# Antibody Fv variants against a bacterial UPF0033 domain-containing protein

Target, a bacterial UPF0033 domain-containing protein: MASVKSDQVLDCKGDVCPMPILKTKRAMDSLTSGQVLEMVSTDPGSANDLLSWCERTGNAIVGKEESGGVFTYYVKKK

Starting Fv, with heavy (HC) and light (LC) chains each numbered sequentially: VH: QVQLQESGPGLVKPSETLSLTCTVSGFSLAGHGWHWVRQAPGKGLEWLGVIADGGWDHYNTPFTSRLTISVDTSKNQFSLKLSSVTAADTAVYYCAREERRYFDHWGQGTLVTVSS VL: EIVLTQSPDFQSVTPKEKVTITCRASQSVSNYLHWYQQKPDQSPKLLIKHASTLASGIPSRFSGSGSGTDFTLTINSLEAEDAATYYCQQGISHPFTFGQGTKLEIK

The two are predicted to dock like this:
Amino acid sequence: MASVKSDQVLDCKGDVCPMPILKTKRAMDSLTSGQVLEMVSTDPGSANDLLSWCERTGNAIVGKEESGGVFTYYVKKK
Amino acid sequence: QVQLQESGPGLVKPSETLSLTCTVSGFSLAGHGWHWVRQAPGKGLEWLGVIADGGWDHYNTPFTSRLTISVDTSKNQFSLKLSSVTAADTAVYYCAREERRYFDHWGQGTLVTVSS
Amino acid sequence: EIVLTQSPDFQSVTPKEKVTITCRASQSVSNYLHWYQQKPDQSPKLLIKHASTLASGIPSRFSGSGSGTDFTLTINSLEAEDAATYYCQQGISHPFTFGQGTKLEIK
């Protein structure tokens, strides 16, 4: 998946469940439909949490990157 | 320091709603996942679901239509409601605190029997 | 759903001997595999977190190893108070799941 332009960056490095998802939910509240949140995490379980959350809420993961133990997710607000 | 205590009726009739409360002392609900786990007599542990302060939750698939987990921050409590119970729901119910994807604190457990 | 399969289901063991319990996951759980001890009429107690890290207050005769799909709990010199049921638990994805349990008895 190629790099995606984002409207807001959320740094969740060092956070573990449930903090990345709670912070993502809060950050998404400040975005409008179609905007993209870039969430950065170091927890490998966050991908599964985020996928499940997106499925439930209708938001979409539109990109992923990983480098050096750092995971970046691009989440498009419904 | 952190203590969890389950409370609620020990006997529930079939088709009714099982309702339990976990009271947390020594720690705020913020920043952790708060779980319900049950164990039928003589059986293994079964994960029911999780809630985090801020309204995020996830329920185990068999329970999605019957289970509600909720938080009352003013009382530092979280609760379980399981509707339409049968004898198969007879179990010891535990509340537990998640730390970094494992359970570091458990309540003592409360037996709930579903019987006519 | 990630299924955790423990082996053996039951073992009768002589004090002072080494005990090995395995947990196999149906797909990778990375190191998010944890072990609990449960004695009769008690709550589960955390023994090992993240595959190999001893929980606070747990005796050093307990150890854990593995990553991915194959994990082992070891008790290096069994003591009488170690008679209990042992469970593995994965925390990488919801629903969290437990193994079916391994019951240890003292000969």

All structures and statements about binding here come from computation, not from experiment.

## The heavy-chain loops around target V16, C17 and P18

The first variant, HC H32W, is expected to reduce affinity relative to the starting design. The histidine, in CDR-H1, only grazes target P18. The tryptophan variant cannot be placed reliably on the target, so its contacts offer no explanation.

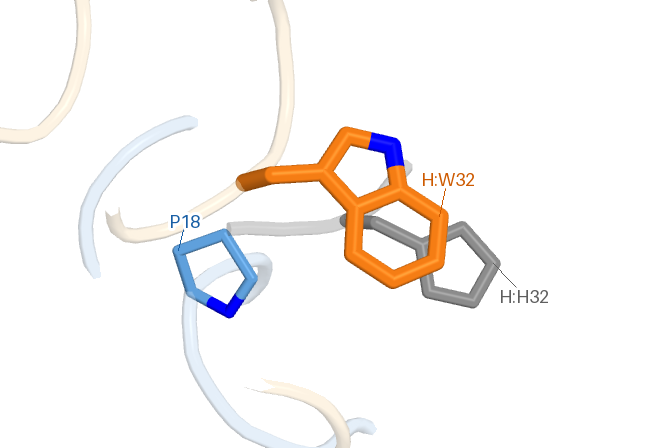
HC H32W beside target P18, with the old side chain in gray, the new one in orange and the target in blue. Throughout, dashed lines are the polar contacts of just the one model drawn; the description keeps to bonds found in a majority of the models.

HC H58N/R101Y is predicted to destabilize the complex. HC H58 in CDR-H2 hydrogen-bonds to target S52. HC R101 in CDR-H3 forms salt bridges with target D43 and D49, rests against C17 and G45, and hydrogen-bonds to the G45 backbone. No dependable binding mode emerges for the variant. Tyrosine cannot replace the positive charge, but either substitution could be responsible.

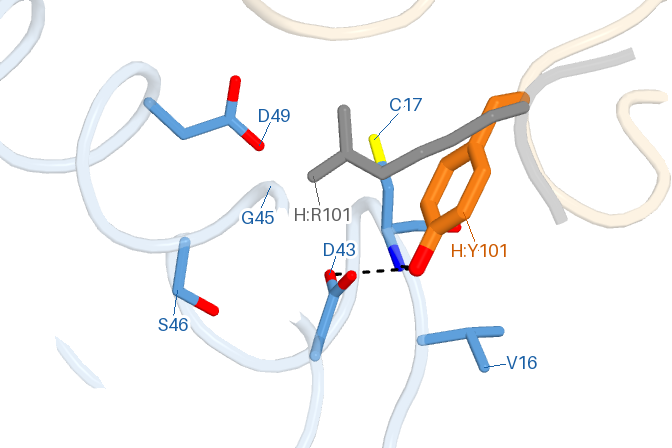
HC R101Y with target V16, C17, D43, G45, S46 and D49.

HC E98L/E99Y, in CDR-H3, is expected to enhance affinity, and both substitutions are carried forward in the best design so far. Leucine lies against target C17, as the glutamate did, while tyrosine gives position 99 a contact with target V16 that it previously lacked. Elsewhere, LC Y32 loses its hydrogen bond to target D43. Uncharged side chains probably suit this nonpolar target loop better than carboxylates, which are costly to strip of water, although the share of each substitution is unknown.

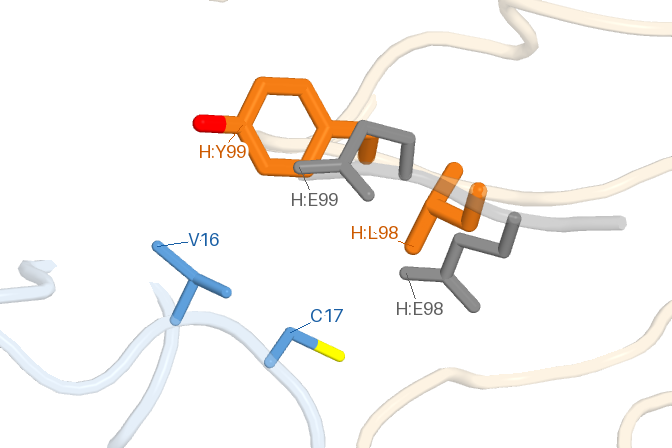
HC E98L/E99Y with target V16 and C17.

On this new background, HC R101F is predicted to destabilize the complex severely. Phenylalanine can supply neither the salt bridges to target D43 and D49 nor a side-chain hydrogen bond to G45, and the variant has no convincing bound structure. Nonpolar bulk seems a poor match for this acidic site.

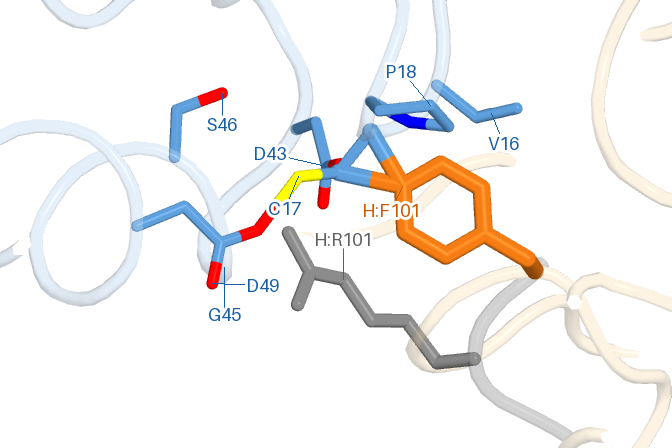
HC R101F among target residues including C17, D43, G45 and D49.

HC R100L is expected to reduce affinity sharply. This CDR-H3 arginine only brushes target V16, yet with leucine the placement of the Fv becomes uncertain. So light a contact does not explain the loss; the arginine may matter for loop shape or overall charge.

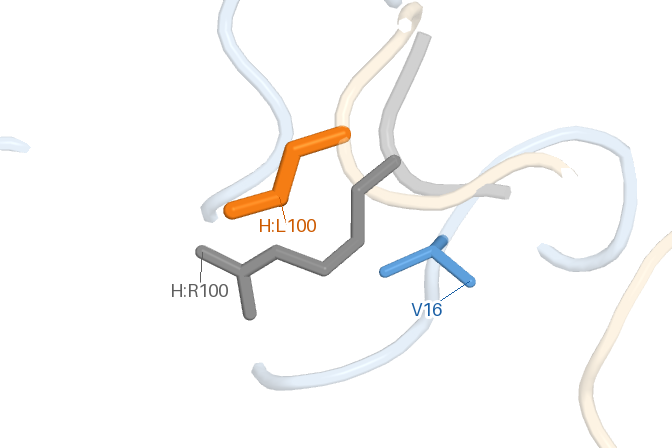
HC R100L next to target V16.

For HC R101K, the prediction is a strongly destabilized complex. Lysine keeps the positive charge, but no reliable binding mode results. Charge alone therefore appears insufficient: the longer reach and branched guanidinium group of arginine may be needed to engage target D43, D49 and the G45 backbone together.

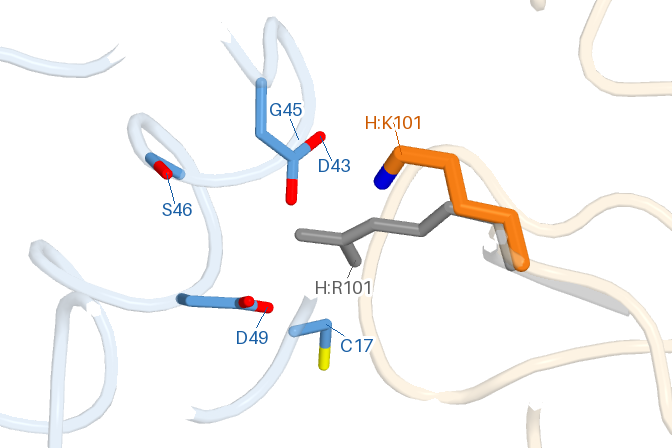
HC R101K, overlaid on the earlier design's pose, with target C17, D43, G45, S46 and D49.

## CDR-H1, CDR-H2 and CDR-L3 along the target helices

HC D57R is expected to reduce affinity greatly. The CDR-H2 aspartate forms a salt bridge with target R56, and the variant cannot be positioned with confidence. Reversing the charge would put two arginines close together, probably turning attraction into repulsion.

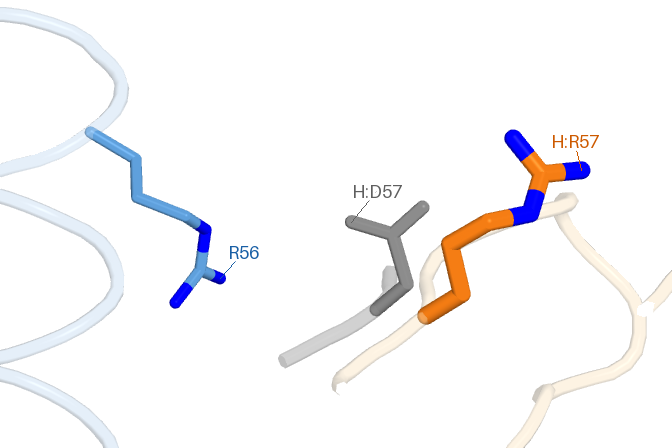
HC D57R and target R56.

HC H32L is predicted to destabilize the complex substantially. The histidine's glancing contact with target P18 does not account for this, and the leucine variant gives no trustworthy structure to compare. The polar ring may help to organize CDR-H1.

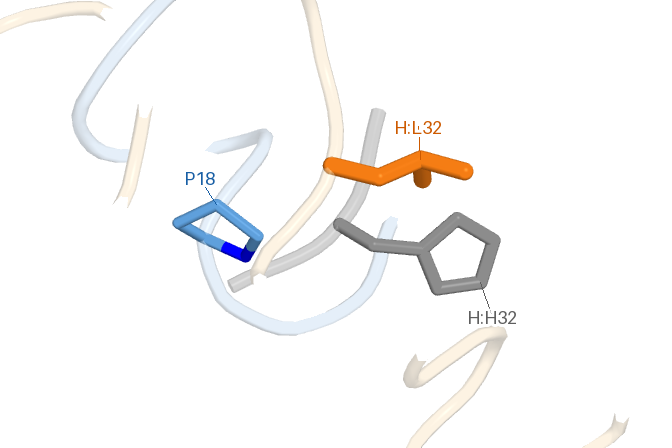
HC H32L beside target P18.

With HC Y59K, a large reduction in affinity is expected. This CDR-H2 tyrosine has no consistent contact with the target, yet lysine leaves the binding mode unresolved. The cause may be indirect, such as lost support for the loop or a new positive charge near target R56.

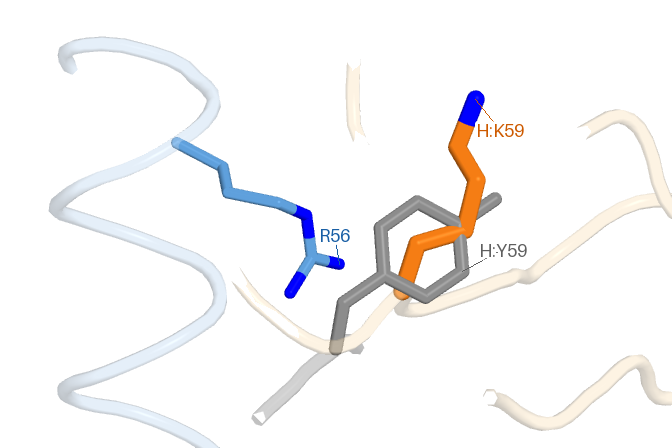
HC Y59K and target R56.

HC G31M, in CDR-H1, is predicted to destabilize the complex. The glycine lightly touches target C17, P18 and M19. Methionine settles against M19, and LC I92 gains a backbone hydrogen bond to target N48. These added contacts do not explain the result, but a side chain here may disturb a loop that relies on the small size or flexibility of glycine.

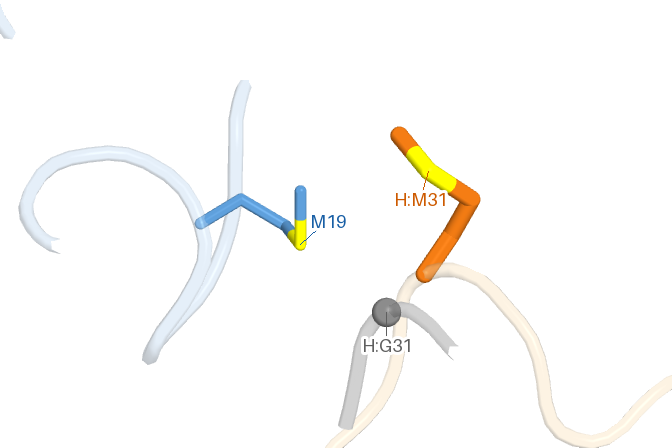
HC G31M next to target M19.

LC H94K is expected to reduce affinity by a wide margin. The CDR-L3 histidine hydrogen-bonds to target D49 and makes a backbone hydrogen bond with N48. Although lysine could in principle pair with D49, the variant finds no dependable fit, which suggests that the geometry of histidine matters more here than added charge.

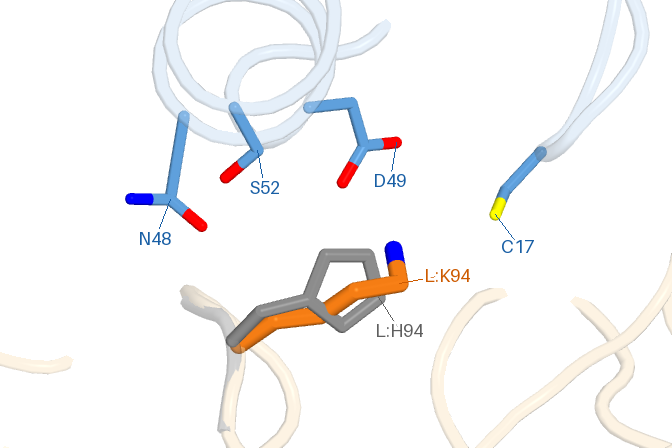
LC H94K, overlaid on the earlier design's pose, with target C17, N48, D49 and S52.

The variant HC G31P/LC S93A is predicted to destabilize the complex severely, and its bound arrangement is uncertain. Proline restricts the backbone where HC G31 skims target C17, P18 and M19. Alanine removes the hydroxyl of LC S93, a CDR-L3 residue that touches and hydrogen-bonds to target N48. Both changes are plausible causes, and their effects cannot be separated.

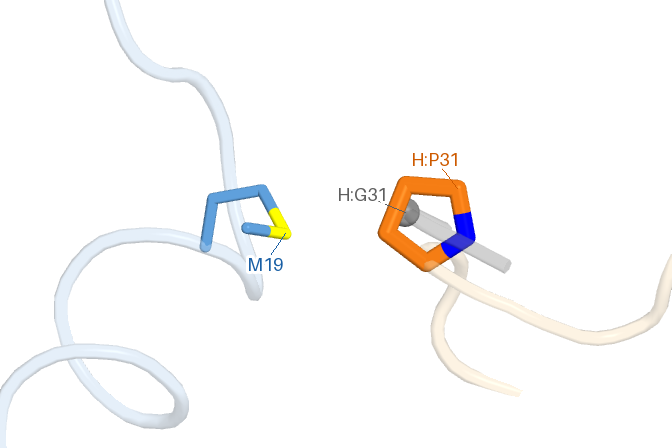
HC G31P next to target M19.

HC G33A/G54Y is expected to reduce affinity steeply. HC G33 in CDR-H1 just reaches target P18, and HC G54 in CDR-H2 makes a backbone hydrogen bond to target K25. The variant has no well-defined placement. Adding side chains could crowd or reshape either loop, so neither substitution can be singled out.

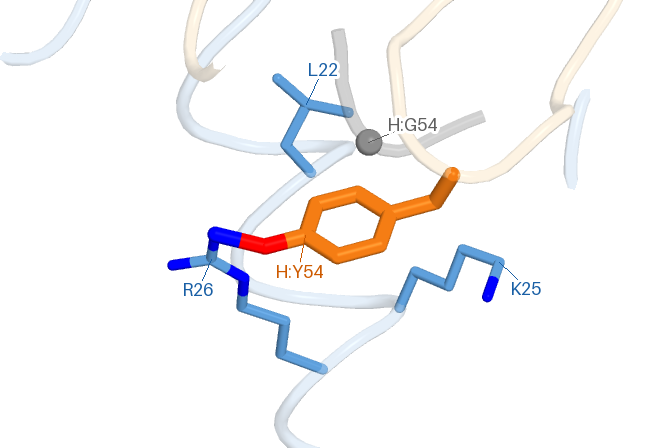
HC G54Y with target L22, K25 and R26.

HC H32W, now made in the design carrying HC E98L/E99Y, is again predicted to destabilize the complex. This time the variant can be placed, and tryptophan only grazes target P18, just as histidine does. The larger ring gains no evident packing. Taken with the leucine result, this points to a preference for histidine that target contacts alone do not explain.

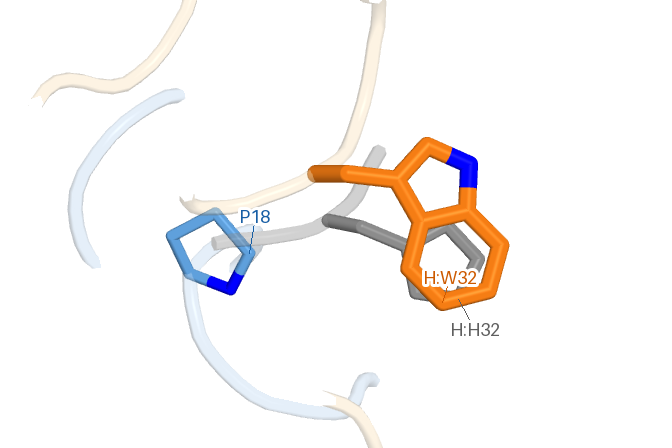
HC H32W beside target P18.

For HC D53S, affinity is expected to be much reduced. The CDR-H2 aspartate makes only marginal contact with target L22, and the serine variant yields no reliable complex. The contacts leave the loss unexplained, although aspartates often hold turns in shape through local hydrogen bonds.

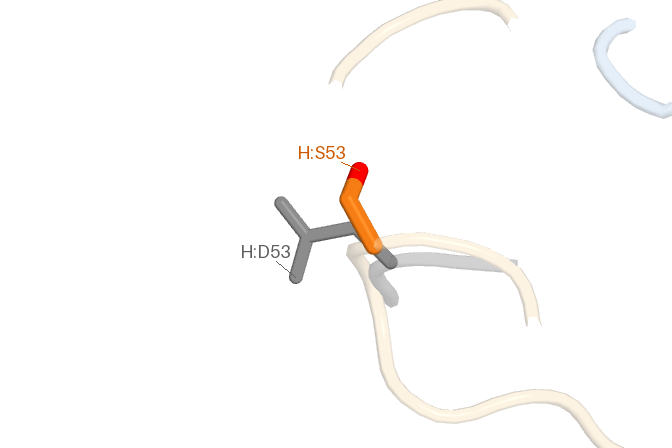
HC D53S, overlaid on the earlier design's pose, with no target residue close enough to be drawn.

HC G54S is predicted to destabilize the complex strongly. With glycine, this position makes the backbone hydrogen bond to target K25; with serine, the binding mode is in doubt. Even a small side chain is thus disfavored, consistent with the earlier variant containing tyrosine here. The loop may need a backbone conformation that only glycine adopts easily.

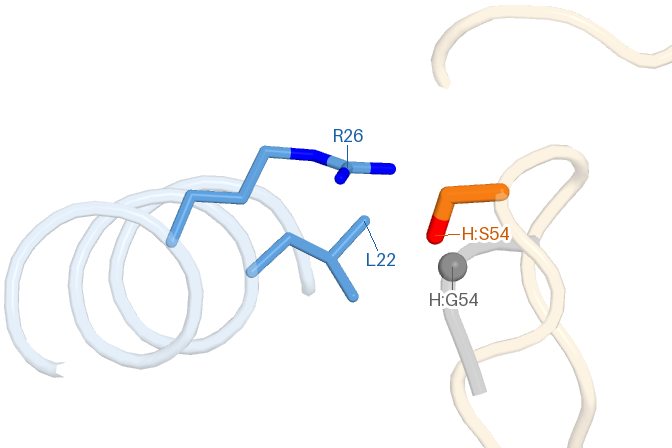
HC G54S with target L22 and R26.

## CDR-L1 and target P44

LC S30L is predicted to stabilize the complex and joins HC E98L/E99Y in the best design so far. Serine has no lasting contact with the target, whereas leucine reaches target P44. LC I92 also comes to rest against P44, while LC H94 loses its hydrogen bond to target D49. Better nonpolar cover of the proline ring probably outweighs that loss.

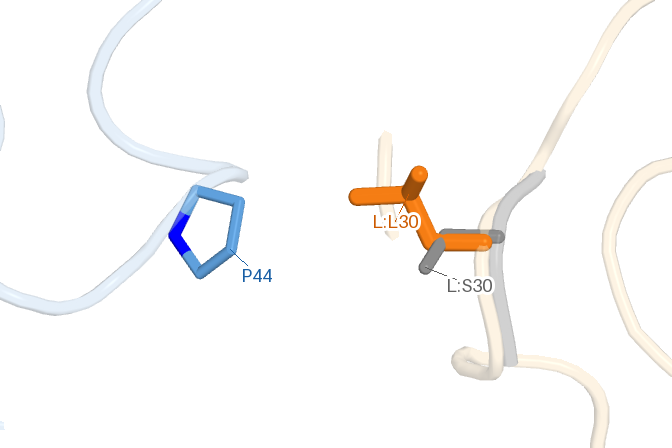
LC S30L beside target P44.

LC Y32L is expected to enhance affinity greatly, and it is kept. Both side chains lie against target P44, and the tyrosine no longer hydrogen-bonds to target D43 in this background, so its hydroxyl may be dispensable. With leucine, HC H32 meets target V16, HC W56 meets target L22, and LC H94 regains its hydrogen bond to target D49. In exchange, HC A52 leaves target L22, HC W56 leaves target D49, and HC G54 loses its backbone hydrogen bond to target K25. Changes this widespread suggest that the smaller side chain lets the whole Fv settle into a better fit.

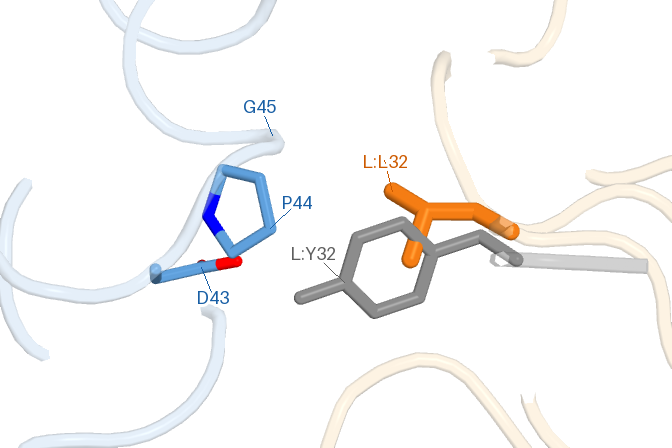
LC Y32L with target D43, P44 and G45.

## The interface as a whole

The best design overall combines HC E98L/E99Y with LC S30L/Y32L. Its interface is modelled with confidence, and its predicted affinity is far higher than that of the starting design.

Final Fv: VH: QVQLQESGPGLVKPSETLSLTCTVSGFSLAGHGWHWVRQAPGKGLEWLGVIADGGWDHYNTPFTSRLTISVDTSKNQFSLKLSSVTAADTAVYYCARLYRRYFDHWGQGTLVTVSS VL: EIVLTQSPDFQSVTPKEKVTITCRASQSVLNLLHWYQQKPDQSPKLLIKHASTLASGIPSRFSGSGSGTDFTLTINSLEAEDAATYYCQQGISHPFTFGQGTKLEIK

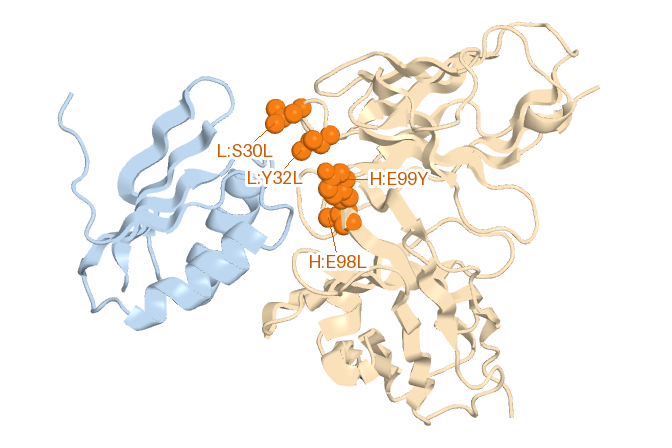
The final complex, with the target in pale blue, the Fv in pale orange and the side chains that differ from the start as orange spheres.

The predictions favor a polar center flanked by nonpolar packing. At the center, HC R101 bridges target D43 and D49, while LC S93 and H94 hydrogen-bond to target N48 and D49, respectively. On one flank, HC L98 and Y99 cover target C17 and V16, HC H32 also meets V16, HC A52 sits against P18, and HC W56 spans P18, I21 and L22. On the other, the region around target P44 favors leucine at LC positions 30 and 32, with LC L32 making the direct contact in the final model.

The predictions also favor keeping glycine at HC positions 31 and 54, the latter ending with a backbone hydrogen bond to target R26. They argue against replacing HC R101, even with lysine, against the glutamate pair at HC positions 98 and 99, and against arginine at HC position 57 or lysine at LC position 94. Sparse contact does not make a position free to change: HC H32, D53, Y59 and R100 have little or no contact with the target where they are tested, yet every substitution tried at them is expected to reduce affinity.